# Tuning a helical minibinder against an AbiEii/AbiGii family protein

The binder covers a mostly helical surface of its target, a nucleotidyl transferase AbiEii/AbiGii toxin family protein from Pseudomonadota. One part mixes hydrophobic and charged side chains, and another presents a proline and a tryptophan among polar neighbours.

Target sequence: MSPRSPRFGDVEALVLSFEDLFAGKIVAALDRQHPRDLFDVKLLLEREGLSERLLDAFVIYLASHDRPMAEVVEPREKDIRAVYEREFTQMTAEPIALDDLLDARRRLVIELRGGLQERHREFLRSVKRLAPDWSLLPVPHAAELPGIRWKLQNLEILRRNQPTRYKAALAKLEAVLDGFGQ

Starting binder, 67 residues: MSTREIIREILRDLRRIKLDFLELLDRLQKQGDEKSFRRVRKLYREFQELEDKFEDVAIDEYWASRQ

In silico complex, binder last:
Amino acid sequence: MSPRSPRFGDVEALVLSFEDLFAGKIVAALDRQHPRDLFDVKLLLEREGLSERLLDAFVIYLASHDRPMAEVVEPREKDIRAVYEREFTQMTAEPIALDDLLDARRRLVIELRGGLQERHREFLRSVKRLAPDWSLLPVPHAAELPGIRWKLQNLEILRRNQPTRYKAALAKLEAVLDGFGQ
Amino acid sequence: MSTREIIREILRDLRRIKLDFLELLDRLQKQGDEKSFRRVRKLYREFQELEDKFEDVAIDEYWASRQ
């Protein structure tokens, strides 16, 4: 009998759950926008939706992600036609139109905007302000994740070395998130 | 052990390795060992590609179970 691992709090459980798996997929769909990511998001939105628990995981994954949070949650749409035609058209038993994937991309952004609660938005602001407020999420120990530490370290360097760019990046995130809550 | 349980165990192991990679990168960066940092970062990115592909396997299994 293997010994029961001590829990790393909710971080280990979150990493191994449905919410953890799909939180990572949502970030990928917003960032790299691969047709496979958009297909999985299409099914997610149709069958499960964006639950509060999934959004808790999403903001942690977003805060751990290399790209600026504002650019991920308000993504520039990529032209995915070539990748779709080359790599995706044979992945499903029934054909899925490119327009359906593009619609899923648009729906994802809309549903994130409507579904993120004030506590999620304030958590993201707190990370960018270099004062993360973990009391806003029901996931203890997430502060110990190296991805979170990397994000904070890089933001501290930016604030120290390029304060005008830091303030502009903070203002950009705040404007995007304020638009979600309105 | 079911297929889903084996997939879950692999995901757990991949996540543990990911955290170890990130801890090593953090240590190398703090030590100022830029050569080792860049070498490990490249390996970490290759690991991320494998992790992404395996997560697709897990997602395929998830959707199949919802039929």

All structures and binding effects here come from computation, and none from measurement. Each step mutates the parent sequence, meaning the best binder so far, and is judged against it.

## 1. R16K

Arg16, on the binder's first helix, has no steady contact with the target. Is the R16K variant predicted to bind worse?

No, about equally. Lys16 forms a salt bridge with the target's Glu12 but also approaches its positively charged Arg4, and the effects may cancel. The parent sequence stays.

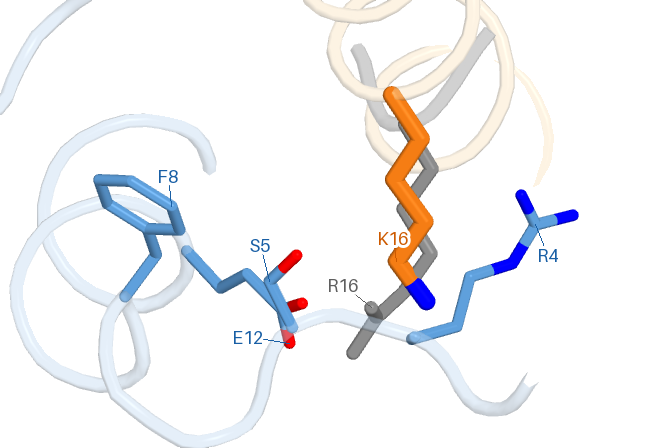
R16K near the target's Arg4 and Glu12, with the old side chain gray, the new one orange and target residues blue. Each close-up shows one of several predicted models, with close polar atoms joined by dashes; the text goes by what most predictions agree on, which may be fewer bonds.

## 2. Q29N

The binder's Gln29, later in that helix, rests against the target's Trp150. Is complex formation predicted to be favoured or disfavoured by Q29N?

Neither; it is essentially unaffected. The shorter amide still reaches Trp150, which probably explains the tie. Gln29 is kept.

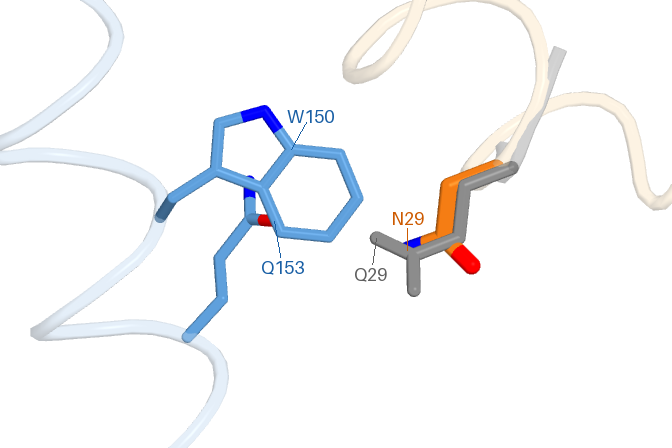
Q29N beside the target's Trp150 and Gln153.

## 3. L19A, L25V, D56Y

The binder's Leu19 and Leu25 touch the target's Pro146 and Trp150, respectively. Its second-helix Asp56 pairs with target Lys25, makes a backbone hydrogen bond with Arg36 and lies near Asp40. With L19A, L25V and D56Y, is predicted binding stronger or weaker?

Weaker, so all three are dropped. Ala19 and Val25 keep their partners. Tyr56 hydrogen-bonds to the target's Arg32 and Asp37 but gives up the Lys25 salt bridge, while binder Glu55 and Ala58 leave target Leu21. These losses may matter, though no single mutation can be blamed.

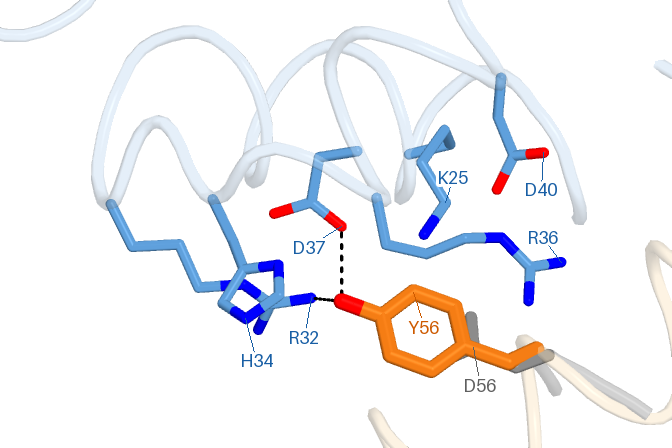
D56Y among the target's Lys25, Arg32, Arg36, Asp37 and Asp40.

## 4. L25W

The binder's Leu25 leans on the target's Trp150. Is the L25W variant expected to bind worse?

No, about equally. Trp25 meets the same ring, and binder Asp20 gains a salt bridge with target Arg4. The extra bulk seems to be tolerated without adding much, and Leu25 stays.

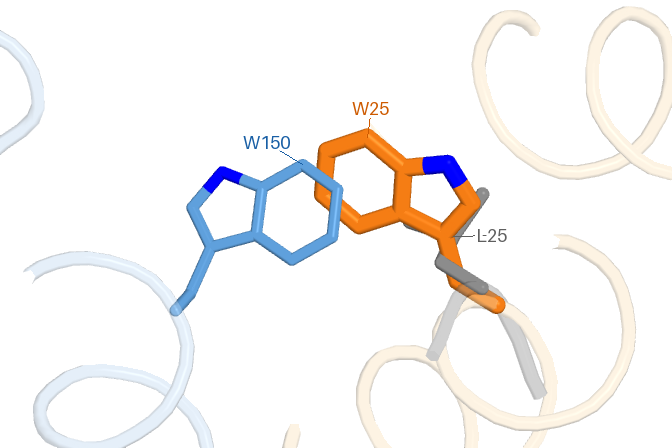
L25W against the target's Trp150.

## 5. L11V, L22I, Y62R

The binder's Leu11 grazes the target's Leu16, and its Leu22 touches Pro146. Its second-helix Tyr62 lies against target Phe18 and Phe22 and hydrogen-bonds to Glu48. Do L11V, L22I and Y62R favour or disfavour the modelled complex?

They strongly disfavour it and are discarded. The variant cannot be placed reliably on the target, so its contacts are unknown. Swapping an aromatic ring for a charge beside phenylalanines is a plausible cause, but Y62R is not tested alone.

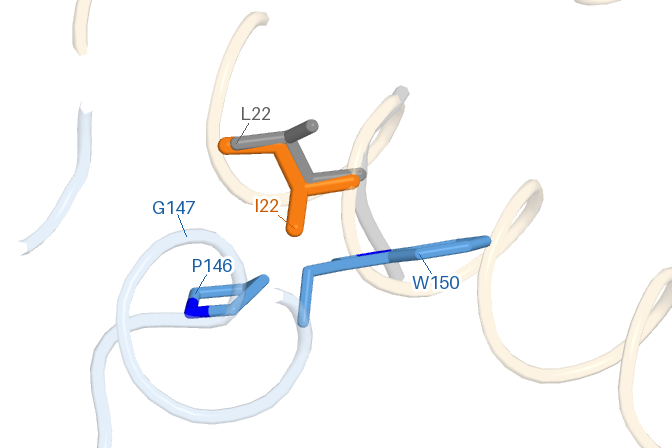
L22I, overlaid on the parent sequence's pose, near the target's Pro146, Gly147 and Trp150.

## 6. L19N, L22V, D26T

On the binder's first helix, Leu19 and Leu22 both touch the target's Pro146, while Asp26 only brushes Trp150 and Gln153. Pick the word for predicted binding after L19N, L22V and D26T: stronger or weaker?

Stronger, and this becomes the parent sequence. Asn19 keeps Pro146, Val22 reaches both Pro146 and Trp150, and Thr26 meets Trp150 and makes a backbone hydrogen bond with Gln153. The binder's Gln29 also gains a hydrogen bond to target Asn154 and contact with Ile157. Compact side chains and one less charge may let the helix settle closer, but the credit belongs to the set.

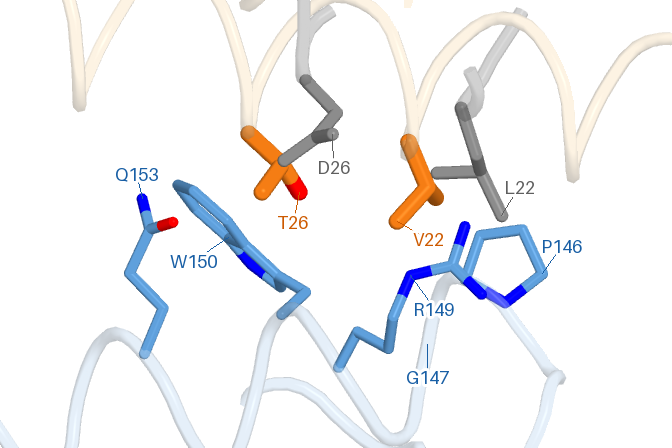
L22V and D26T facing the target's Pro146, Trp150 and Gln153.

## 7. L25D

The binder's Leu25 still sits against the target's Trp150. Is the L25D variant predicted to bind worse?

Yes, worse, so Leu25 remains. Asp25 touches the ring, and binder Arg41 and Tyr44 now do too, but Thr26 and Gln29 lose it. Thr26 also loses its bond with target Gln153. Since tryptophan is tolerated here, the likely problem is a carboxylate, costly to strip of water, against an aromatic surface.

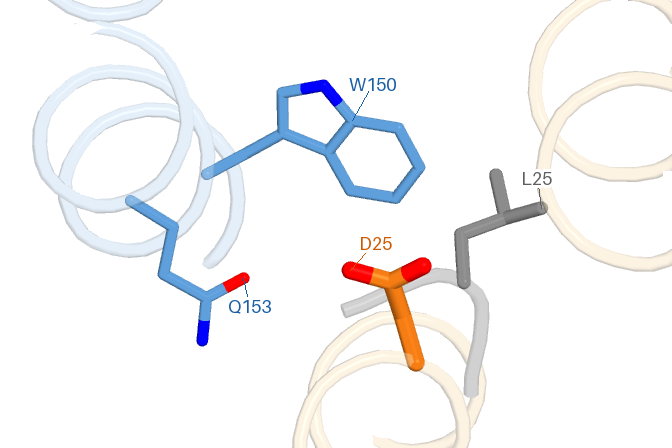
L25D beside the target's Trp150 and Gln153.

## 8. V22Q

The binder's Val22 spans the target's Pro146 and Trp150. Is complex formation expected to be favoured or disfavoured by V22Q?

Neither. Gln22 keeps Pro146 and hydrogen-bonds to the backbone of target Gly147, but both it and binder Thr26 are now clear of Trp150. The polar gain may offset the lost packing. Val22 is retained.

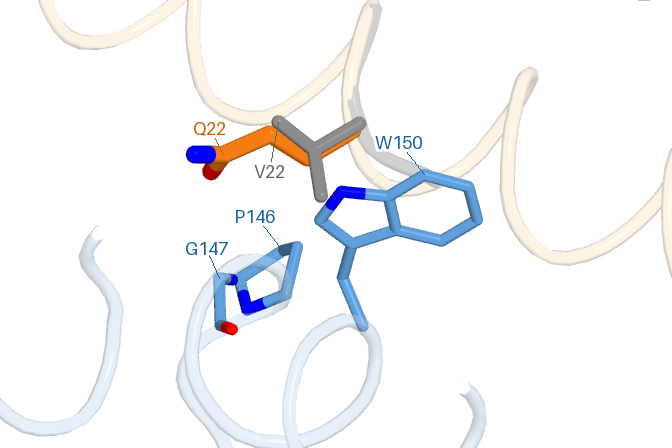
V22Q near the target's Pro146, Gly147 and Trp150.

## 9. E55D

Glu55, on the binder's second helix, now makes only glancing contact with the target's Leu21. Does E55D make predicted binding stronger or weaker?

Stronger, and the mutation joins the parent sequence. Asp55 nestles against Leu21, and binder Asp56 is no longer near the like-charged target Asp37, although binder Arg12 leaves target Leu16. With the charge unchanged, the shorter side chain may simply fit better.

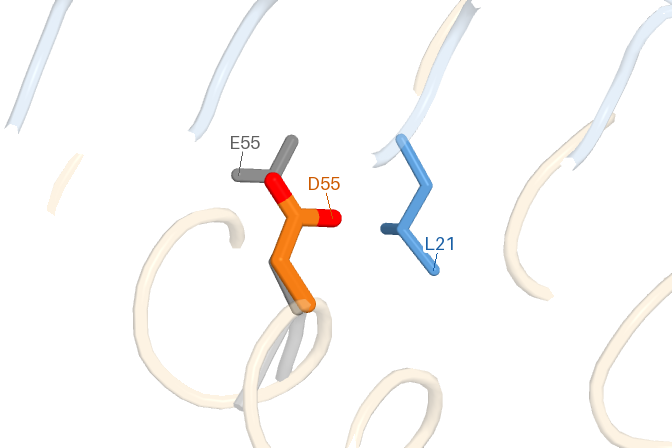
E55D next to the target's Leu21.

## 10. R15I, D20K, Q29R

The binder's Arg15 forms a salt bridge with the target's Asp20, while its own Asp20 has no steady partner. Its Gln29 hydrogen-bonds to target Gln153 and Asn154 and touches Ile157. Is a variant with R15I, D20K and Q29R expected to bind worse?

Yes, worse, and it is set aside. Arg29 preserves the glutamine's contacts and adds Trp150, but neither Ile15 nor Lys20 engages the target steadily. The missing salt bridge may contribute, as may the loss of binder Thr26's bond with Gln153.

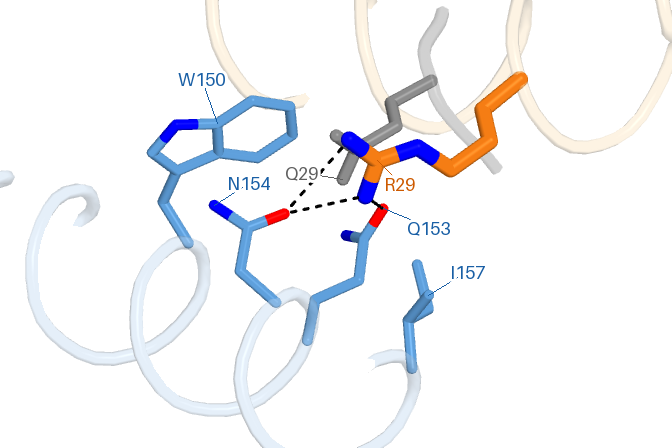
Q29R among the target's Trp150, Gln153, Asn154 and Ile157.

## 11. R12L, Q29Y, K30T

The binder's Arg12 now lacks a steady contact, its Gln29 bonds to the target's Gln153 and Asn154, and its Lys30 skims Gln153. Do R12L, Q29Y and K30T favour or disfavour the predicted complex?

They disfavour it, and none is kept. Leu12 reaches target Leu16, Thr30 hydrogen-bonds to Gln153, and Tyr29 lies against Trp150 and Ile157. However, the glutamine's hydrogen bonds disappear, binder Leu25 leaves Trp150, and Thr26 loses its bond with Gln153. The new contacts apparently fail to compensate.

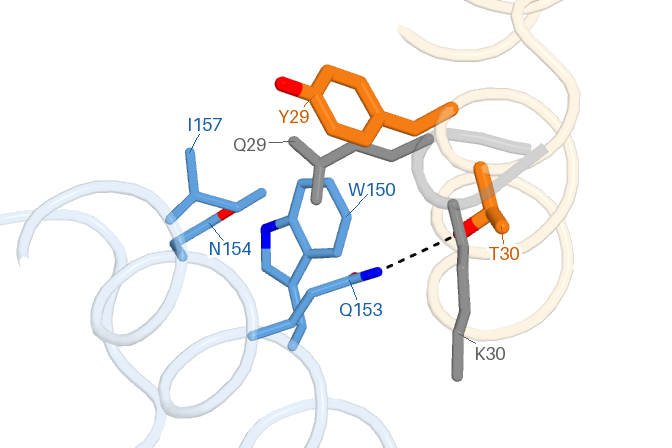
Q29Y and K30T beside the target's Trp150, Gln153, Asn154 and Ile157.

## 12. R16K

In the current parent sequence, the binder's Arg16 touches the target's Arg4 despite their like charges. Is predicted binding with R16K stronger or weaker this time?

Neither; about equal. Lys16 sits near the target's Arg7 instead, probably exchanging one repulsion for another. Arg16 stays.

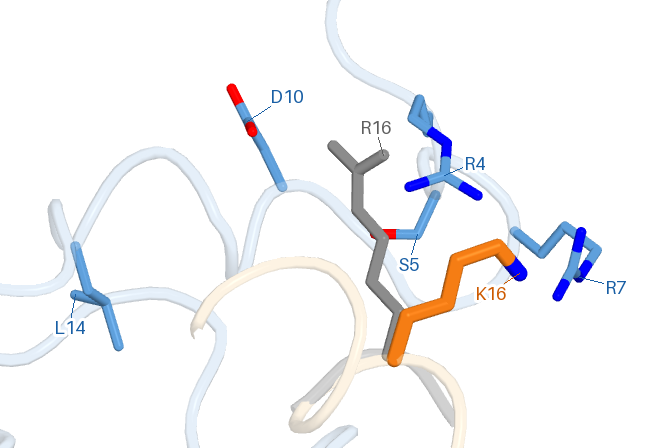
R16K near the target's Arg4 and Arg7.

## 13. R15I, T26E, D52S

The binder's Arg15 and Asp52 form salt bridges with the target's Asp20 and Arg32, respectively. Its Thr26 contacts target Trp150 and Gln153. Is the R15I, T26E, D52S variant predicted to bind worse?

Yes, worse, leaving the parent sequence unchanged. Glu26 keeps the threonine's contacts and pairs with target Arg149. But Ile15 has no steady partner, Ser52 offers Arg32 only a hydrogen bond, and binder Asp56 again nears target Asp37. The lost charge pairs may outweigh the new one, though the mutations are not separated.

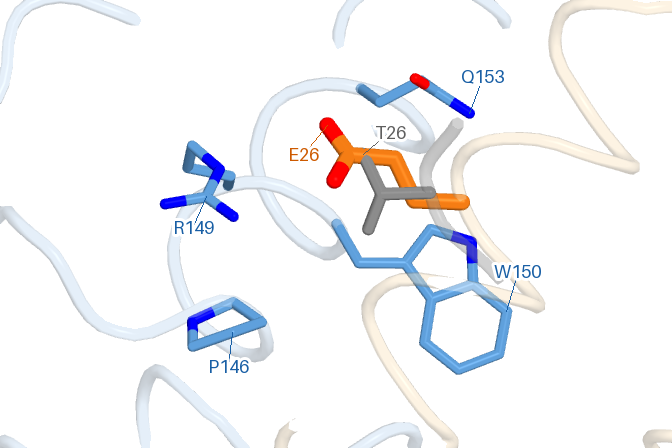
T26E beside the target's Arg149, Trp150 and Gln153.

## 14. N19E

The binder's Asn19 rests on the target's Pro146. Is complex formation predicted to be favoured or disfavoured by N19E?

Disfavoured, so Asn19 is kept. Glu19 still touches Pro146, binder Arg8 and Leu11 gain target Leu16, and binder Arg16 nears target Arg7. These contacts do not clearly explain the decline; an unpaired charge beside the nonpolar proline is one possibility.

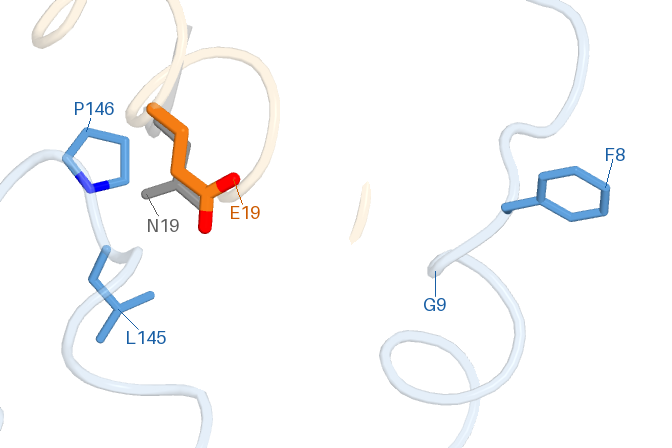
N19E near the target's Phe8, Leu145 and Pro146.

## 15. F37L, D55Y, D56I

On the binder's second helix, Phe37 touches the target's Trp150, Asp55 meets Leu21, and Asp56 engages Lys25 and Arg36. With F37L, D55Y and D56I, is expected binding stronger or weaker?

Much weaker, and the variant is dropped. Leu37 hardly reaches Trp150. Tyr55 keeps Leu21, but Ile56 touches Arg36 without the backbone hydrogen bond or the Lys25 salt bridge. The binder's Tyr62 and Gln29 also lose hydrogen bonds to target Glu48 and Gln153. Damage to both parts of the site may explain the size of the drop.

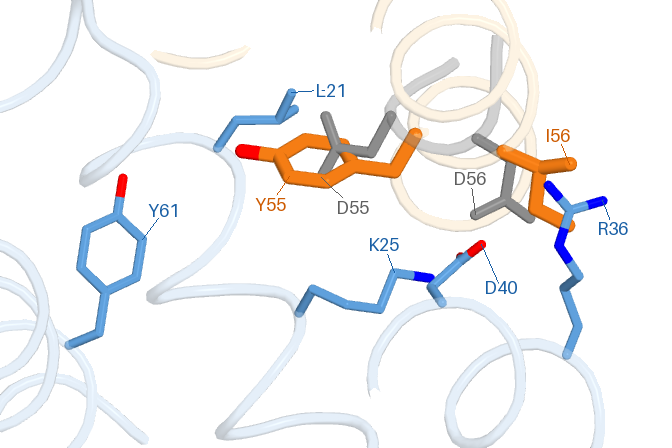
D55Y and D56I near the target's Leu21, Lys25, Arg36 and Asp40.

## What this target wants from a binder

The best design carries L19N, L22V, D26T and E55D. It is predicted to bind far better than the starting binder, with a confidently modelled interface.

Final sequence: MSTREIIREILRDLRRIKNDFVELLTRLQKQGDEKSFRRVRKLYREFQELEDKFDDVAIDEYWASRQ

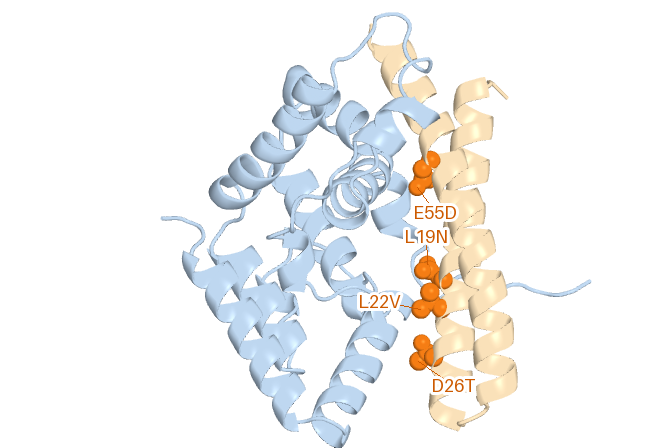
The final complex, with the target pale blue, the binder pale orange and side chains that differ from the start as orange spheres.

Against the target's Pro146 and Trp150, the predictions favour uncharged binder residues: compact Asn19, Val22 and Thr26, alongside hydrophobic Leu25 and Phe37. Glutamine is tolerated at 22 and tryptophan at 25. Binder Gln29 supplies hydrogen bonds to target Gln153 and Asn154.

On the binder's second helix, they favour aspartate over glutamate at 55, beside target Leu21. The binder's Ile59, Tyr62 and Trp63 cover the hydrophobic patch around target Phe22, though Ile59 and Trp63 are never varied. Complementary charges complete the interface, with binder Arg15, Asp52, Asp56, Asp60 and Arg66 meeting target Asp20, Arg32, Lys25, Arg36 and Glu48, respectively.

The clearest things to avoid are aspartate at binder position 25 and glutamate at 19, each predicted to weaken binding alone. Replacing the binder's Arg15, Phe37, Asp52, Asp56 or Tyr62 also looks risky, although that evidence comes only from combined mutations.